# Reading the interface between a minibinder and a DUF7668 domain

The target is a DUF7668 domain-containing protein from Hymenobacter: MHGFNKKQVSATIQHIVHLLSSGGLEQVLQGGKPSRCATEDLNAVLAEHGQRFTLPAKAPKTYLTHGEGESAELYADIRLCVDGGPSDLVLRCTLFAEHNAGHYAYRVEDLLAP

The starting design is a minibinder of 94 residues: DEDEDEEVDVSEEELEARRRAVERFRKLLKELRRAVRALPEPNPQAEYLLEQLERSLAWMEQVHGKKTKAAVFWFPVWAYAAEREAERLLRVLQ

Predicted starting complex, target first:
């Protein structure tokens, strides 16, 4: 994985999930690069599906895909836990090959509910 | 991690439903691309949401035929959730 270290990717995903569990969607948005999603649209999805993000018992289940082109980007779809258990909610993020405080920079792209 | 690649039984009915879902979503994106291009002024939010939906299509085209635990979980995320988002966006643009 050119430009991305597996340990640091895991640390980034854990950081995002920790922000969600401690401060909700607002905290994770503030911790990343400016998102182009409207916060009200994201909150609408939350109102339908879950009320409280929680940390998983194990590492978050995540689907990783490398971006195409010259940019070093990693796309991460992160399965979220709600009310102490796994959920159908997925946070879609882009990670960038630049470092911030022991994790990669990231941008929240969307919150998906099947 | 080995749970995600574990093969599972997937019925032919489910595989056919996935193929139909991909076809429906392709048609929706074709309409969305047309609607976004037809806007009197560029709409960055609509372009951004379309970009995310294009990513969903790319992934479900790679995955819809796979019989793995990962595909069983992730395909609905990419196909059915994205279909609802696409329909919502199309309504707003019309």
């Amino acid at each position: 994985m050119h430009g991305f270290n597996k340990k640091q990717v895991s640390a980034t995903i854990q950081h995002i999930v920790h922000l969600l569990s401690s401060g909700g969607l607002e905290q994770v948005l503030q911790g990343g690069k400016p998102s182009r999603c409207a916060t009200e649209d994201l909150n609408a999805v939350l109102a339908e599906h879950g009320q409280r993000f929680t940390l998983p018992a194990k590492a978050p289940k995540t689907y990783l895909t490398h971006g195409e082109g010259e940019s070093a980007e990693l796309y991460a779809d992160i399965r979220l836990c709600v009310d102490g258990g796994p959920s159908d909610l997925v946070l879609r993020c882009t990670l960038f090959a630049e470092h911030n405080a022991g994790h990669y920079a990231y941008r929240v792209e969307d919150l998906l509910a099947p | 991690d080995e749970d995600e690649d574990e093969e599972v039984d997937v019925s032919e009915e489910e595989l056919e439903a996935r193929r139909r879902a991909v076809e429906r979503f392709r048609k929706l994106l074709k309409e969305l691309r047309r609607a976004v291009r037809a806007l009197p002024e560029p709409n960055p939010q609509a372009e951004y949401l379309l970009e995310q939906l294009e990513r969903s299509l790319a992934w479900m085209e790679q995955v819809h035929g796979k019989k793995t635990k990962a595909a069983v979980f992730w395909f609905p995320v990419w196909a059915y959730a994205a279909e609802r988002e696409a329909e919502r966006l199309l309504r707003v643009l019309q």

The site centres on the target's strands, where Tyr63, Tyr75, Val90 and Leu112 offer packing surface among the charged Asp77, Arg79, Arg92 and Glu109. Target loops contribute Arg36, Lys61 and Pro114. The binder meets this surface with helices 2 and 3 and an acidic N-terminal loop.

All structures and outcomes here are computed predictions, untested by experiment. Each variant carries a mutation in the binder and is compared with the incumbent, the best design so far.

## The acidic loop and the aromatic face of helix 3

The Asp3 to Ser variant is predicted to show weaker binding than the incumbent. Asp3 only grazes target Lys61. Losing negative charge near a lysine may matter, but the variant cannot be placed reliably on the target, so the cause is uncertain.

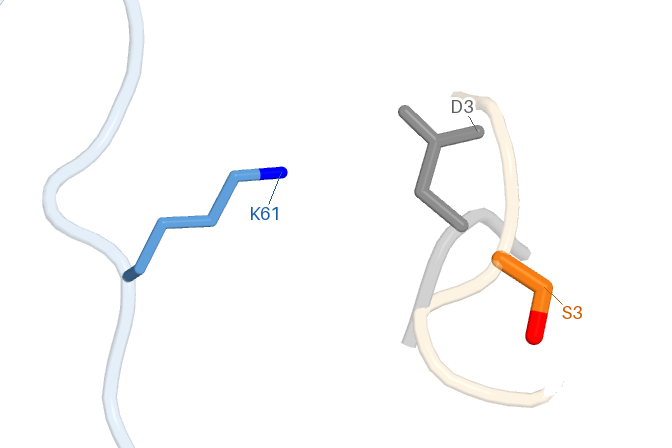
Asp3 to Ser, with the old side chain in gray, the new one in orange and target Lys61 in blue. The close-ups each come from a single predicted structure, whose polar contacts are dashed; some don't hold up in repeat predictions, and the text doesn't count them.

With Trp78 to Tyr, predicted affinity decreases. Trp78 rests against target Tyr63 and hydrogen bonds to target Asp77. Tyrosine carries its donor in a different place and may be unable to do both jobs, though there is no dependable model of the complex to confirm this.

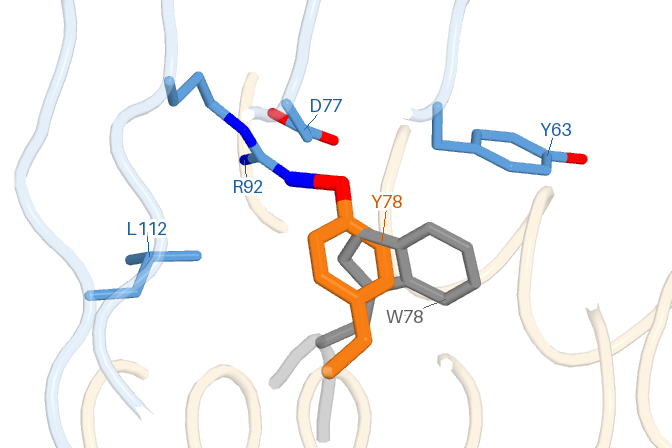
Trp78 to Tyr beside target Tyr63, Asp77, Arg92 and Leu112.

Phe73 to His is predicted to be affinity-lowering. The phenyl ring lies against target Arg79 and Val90. A smaller, more polar ring plausibly suits that surface less well, but how this variant docks is unresolved.

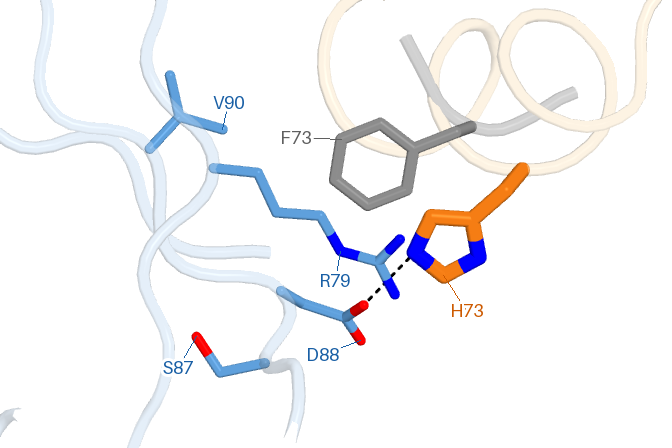
Phe73 to His near target Arg79, Ser87, Asp88 and Val90.

The Phe73 to Gln variant is also expected to show weaker binding. A flexible amide replaces the ring that covers target Val90, probably at a cost in nonpolar packing. Again no trustworthy placement emerges, and the starting design remains the incumbent.

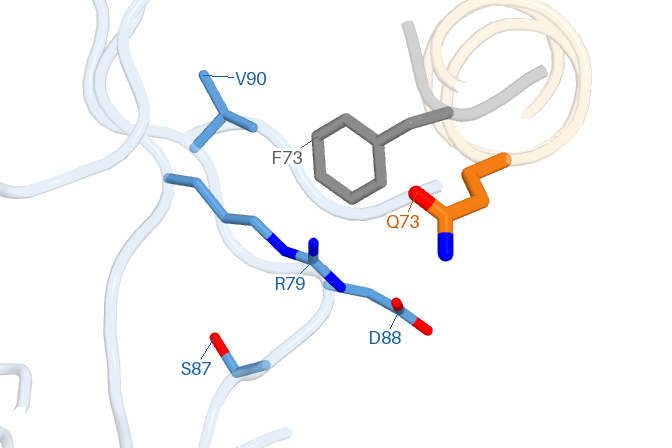
Phe73 to Gln, laid onto the incumbent's pose, with target Arg79, Ser87, Asp88 and Val90.

## Helices 2 and 3 against the strands

With Trp59 to Ile, predicted affinity increases greatly. In helix 2, Trp59 spreads across target Thr65, Tyr75, Asp77 and Arg92, whereas isoleucine keeps only the Thr65 contact. Helix 3 meanwhile engages further: binder Tyr80 reaches target Leu112, binder Glu85 forms a salt bridge with target Arg92, and binder Arg88 meets target Asp41.

A reasonable inference is that the bulky indole crowds a charged patch, and that a smaller side chain lets the binder settle. A residue with many contacts can still be a hindrance. Ile59 is carried forward.

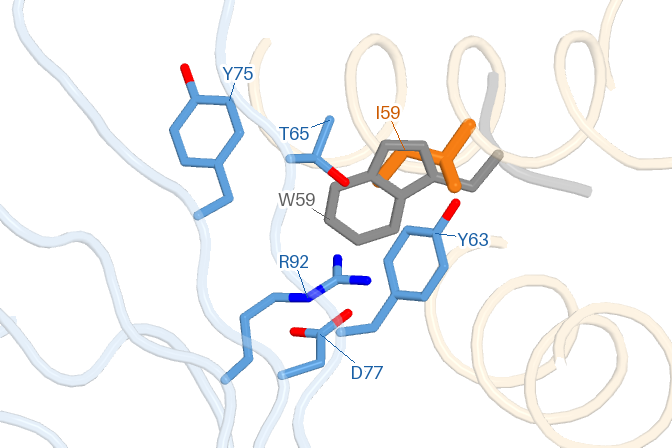
Trp59 to Ile among target Tyr63, Thr65, Tyr75, Asp77 and Arg92.

Phe73 to Met is modelled as affinity-preserving. In place of the ring's packing against target Arg79, Met73 touches target Lys61 and makes a backbone hydrogen bond to Arg79. The whole binder shifts, so that its Trp74 gains contact with both of those residues while its Val77 leaves target Val90 and Pro114. The gains and losses appear to cancel, and Phe73 stays.

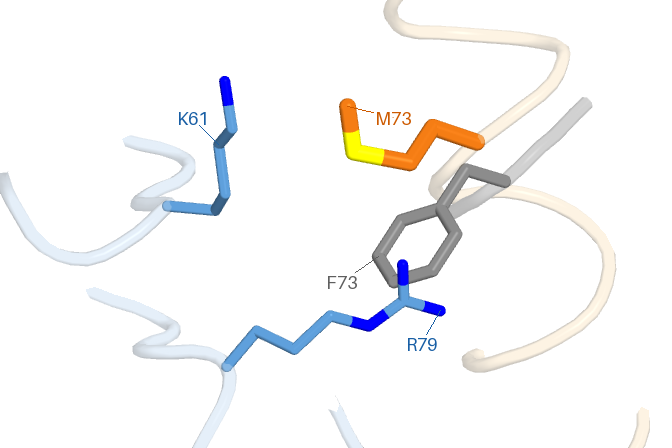
Phe73 to Met next to target Lys61 and Arg79.

The Trp74 to Tyr variant is predicted to show stronger binding than the incumbent. Trp74, in helix 3, sits against target Thr62, Tyr63, Asp77 and Val90. Tyrosine gives up Thr62, keeps the rest and adds hydrogen bonds to the target backbone at Tyr63 and Asp77.

Backbone polar groups need partners when they are shielded from water, which may be why a ring tipped with a hydroxyl suits this spot. Elsewhere, binder Arg55 gains a salt bridge to target Glu109, while binder Glu85 loses its bridge to target Arg92. Tyr74 joins Ile59 in the incumbent.

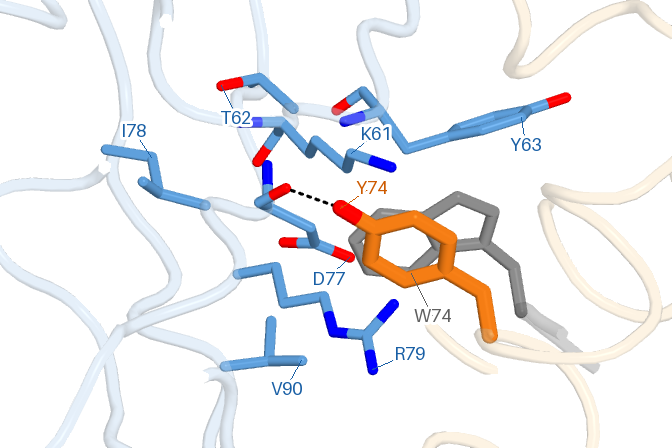
Trp74 to Tyr with target Thr62, Tyr63, Asp77, Arg79 and Val90.

With Tyr74 to Ile, affinity is expected to decrease. Isoleucine finds packing against target Tyr63, Arg79, Asp88 and Val90, but its side chain cannot hydrogen bond to the backbone. Binder Ile59 also parts from target Thr65. Nonpolar contact alone seems an incomplete substitute, and Tyr74 is retained.

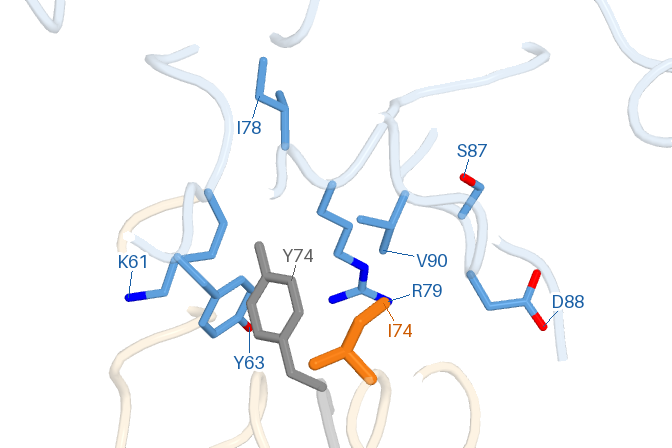
Tyr74 to Ile with target Tyr63, Arg79, Asp88 and Val90.

Phe73 to Trp is predicted to be strongly affinity-lowering. Both rings contact target Arg79, Asp88 and Val90, so the local contacts do not explain the drop. Farther away, binder Gln52 and Arg55 lose their hold on target Glu109, suggesting that the larger ring disturbs the seating of helix 2.

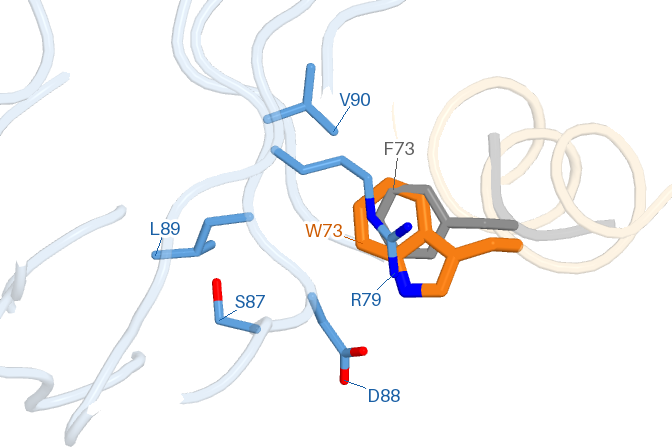
Phe73 to Trp against target Arg79, Asp88 and Val90.

## Around the rim of the site

The Arg84 to Lys variant is expected to bind on par with the incumbent. Arg84, in helix 3, hydrogen bonds to the backbone of target Ala113, while lysine finds no lasting partner. That bond apparently contributes little here. With nothing gained, Arg84 stays.

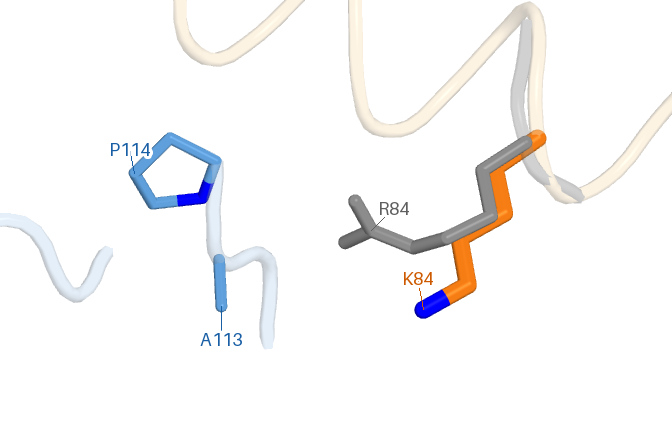
Arg84 to Lys near target Ala113 and Pro114.

With Asp1 to Gln, predicted affinity stays put. At the tip of the binder's loop, Asp1 just brushes target Lys61, and glutamine makes no persistent contact. Such tolerance fits a loosely held chain end, and the mutation is not kept.

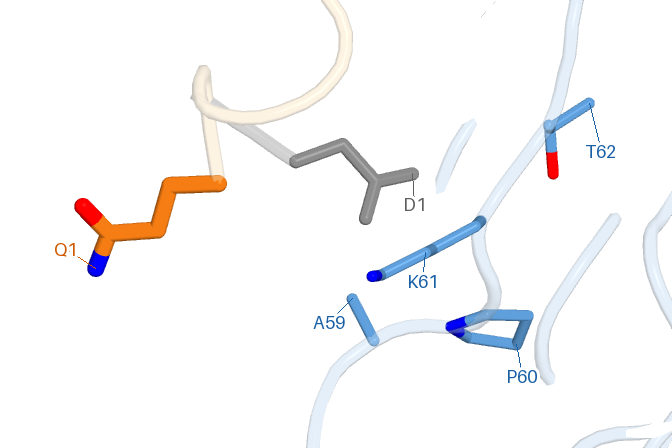
Asp1 to Gln near target Ala59, Pro60, Lys61 and Thr62.

Phe73 to Val is computed to lower affinity sharply. Valine still touches target Arg79 but falls short of target Asp88 and Val90. Among other rearrangements, binder Val63 loses contact with target Tyr63. Hydrophobic character is probably insufficient here without enough reach.

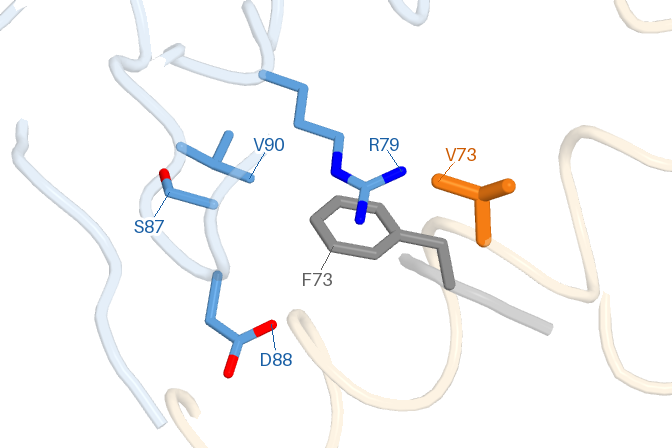
Phe73 to Val beside target Arg79, Ser87, Asp88 and Val90.

The Tyr80 to Gly variant is expected to show stronger binding than the incumbent. Tyr80, in helix 3, leans on target Pro114, whereas glycine hardly reaches that residue or its neighbour Ala113. In exchange, binder Arg84 settles against target Ala113, and binder Glu85 recovers its salt bridge to target Arg92, although it also approaches the like charge of target Asp110.

Glycine usually destabilizes a helix, so the benefit may come from making room for the target's C-terminal end. Gly80 is carried forward with Ile59 and Tyr74.

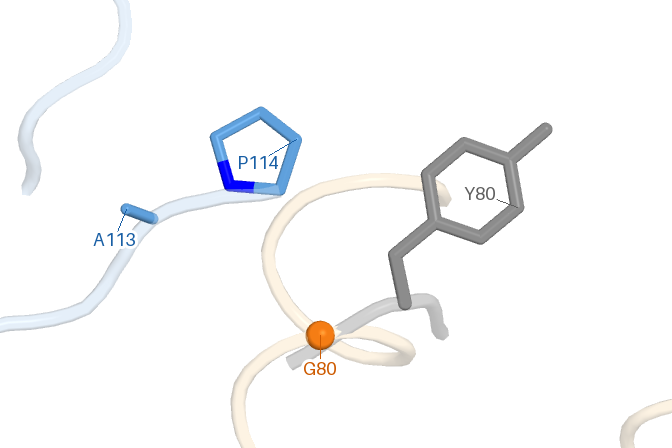
Tyr80 to Gly opposite target Ala113 and Pro114.

With Arg91 to Lys, modelled affinity is essentially unchanged. Near the end of helix 3, Arg91 forms a salt bridge with target Asp41. Lysine keeps the charge without a stable contact, and binder Ile59 slips off target Thr65. Peripheral salt bridges compete with water, which may explain the small effect. Arg91 remains.

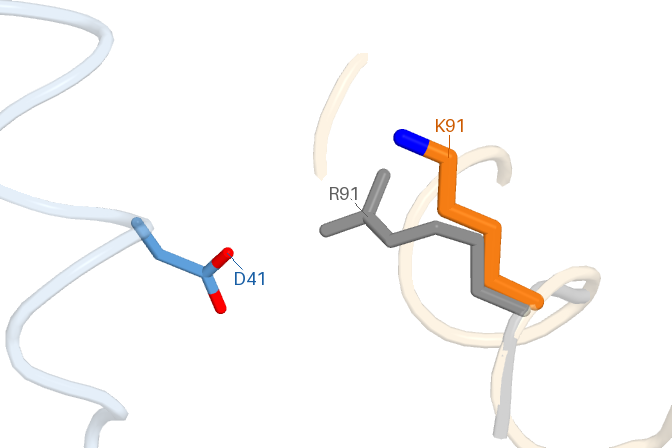
Arg91 to Lys near target Asp41.

Tyr48 to Phe is predicted to be affinity-preserving. In helix 2, either ring lies against target Arg36 and Cys37, but only tyrosine hydrogen bonds to the backbone of target Glu109. The hydroxyl therefore looks dispensable, though the incumbent keeps it.

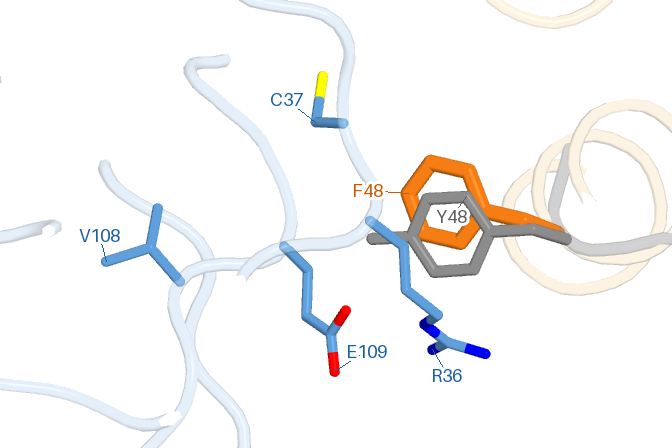
Tyr48 to Phe with target Arg36, Cys37, Val108 and Glu109.

## Helix 3 over target Val90 and Arg92

The Tyr74 to Trp variant is predicted to show far weaker binding than the incumbent. The restored tryptophan covers all of tyrosine's packing partners and adds target Thr62, yet it lacks the hydrogen bonds to the target backbone at Tyr63 and Asp77. Binder Glu4 also loses a salt bridge to target Arg79. This reversal supports the inference that well-placed hydrogen bonds matter more here than extra ring surface.

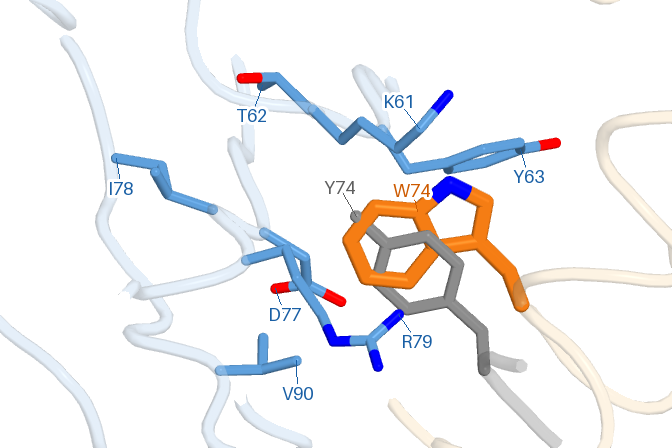
Tyr74 to Trp among target Thr62, Tyr63, Asp77, Arg79 and Val90.

With Glu85 to Ile, affinity is expected to hold steady. Glu85 pairs with target Arg92 but lies close to the negative charge of target Asp110. Isoleucine only skims Asp110, so an attraction and a repulsion vanish together and may offset each other. Glu85 stays.

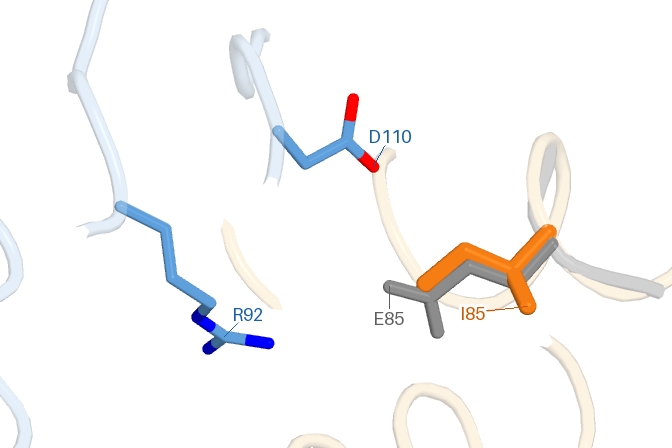
Glu85 to Ile near target Arg92 and Asp110.

Phe73 to Tyr is modelled as strongly affinity-lowering. Tyrosine stays against target Arg79 and gains a hydrogen bond to the backbone of target Ser87, but gives up packing with target Asp88 and Val90. Salt bridges also disappear between binder Glu4 and target Lys61, and between binder Glu85 and target Arg92. Accommodating the hydroxyl may draw the ring out of its seat, so Phe73 is retained.

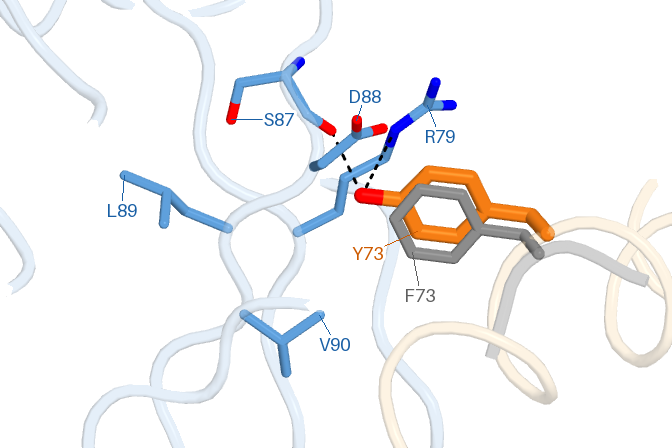
Phe73 to Tyr with target Arg79, Ser87, Asp88 and Val90.

## The interface as a whole

The best design of the series carries Trp59 to Ile, Trp74 to Tyr and Tyr80 to Gly. Its interface is modelled with confidence, and its predicted binding is far stronger than that of the starting design.

Its sequence is: DEDEDEEVDVSEEELEARRRAVERFRKLLKELRRAVRALPEPNPQAEYLLEQLERSLAIMEQVHGKKTKAAVFYFPVWAGAAEREAERLLRVLQ

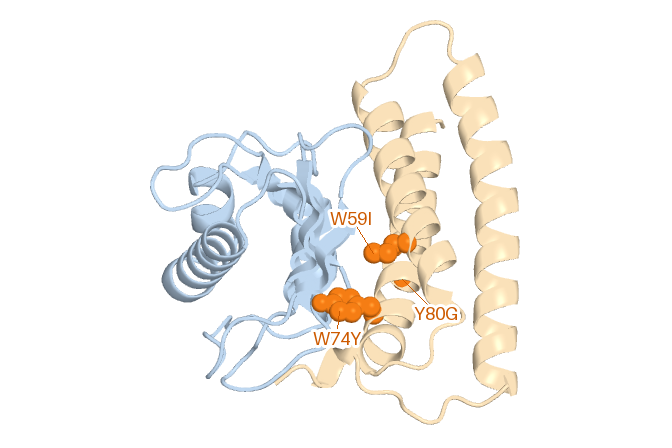
The whole complex, with the target in pale blue, the binder in pale orange and the side chains that differ from the start as orange spheres.

The predictions favor a binder anchored by specific aromatic residues in helix 3. Position 74 does best with tyrosine, which packs while hydrogen bonding to the target backbone at Tyr63 and Asp77. Position 73 prefers phenylalanine over target Arg79, Asp88 and Val90. Shorter, bulkier or more polar replacements fare worse, and only methionine draws level, in a shifted pose with Trp74 still present. Position 78 favors tryptophan against target Tyr63 and Asp77, on the thinner evidence of one replacement.

Around these anchors, the predictions favor less bulk: isoleucine at binder position 59 beside target Thr65, and glycine at binder position 80 opposite target Pro114. Large rings are best avoided at both. Binder positions 1, 48, 84, 85 and 91 each tolerate the one substitution tried, even where it removes a hydrogen bond or salt bridge. For predicted affinity, those individual polar contacts appear to matter less than keeping the central rings well seated.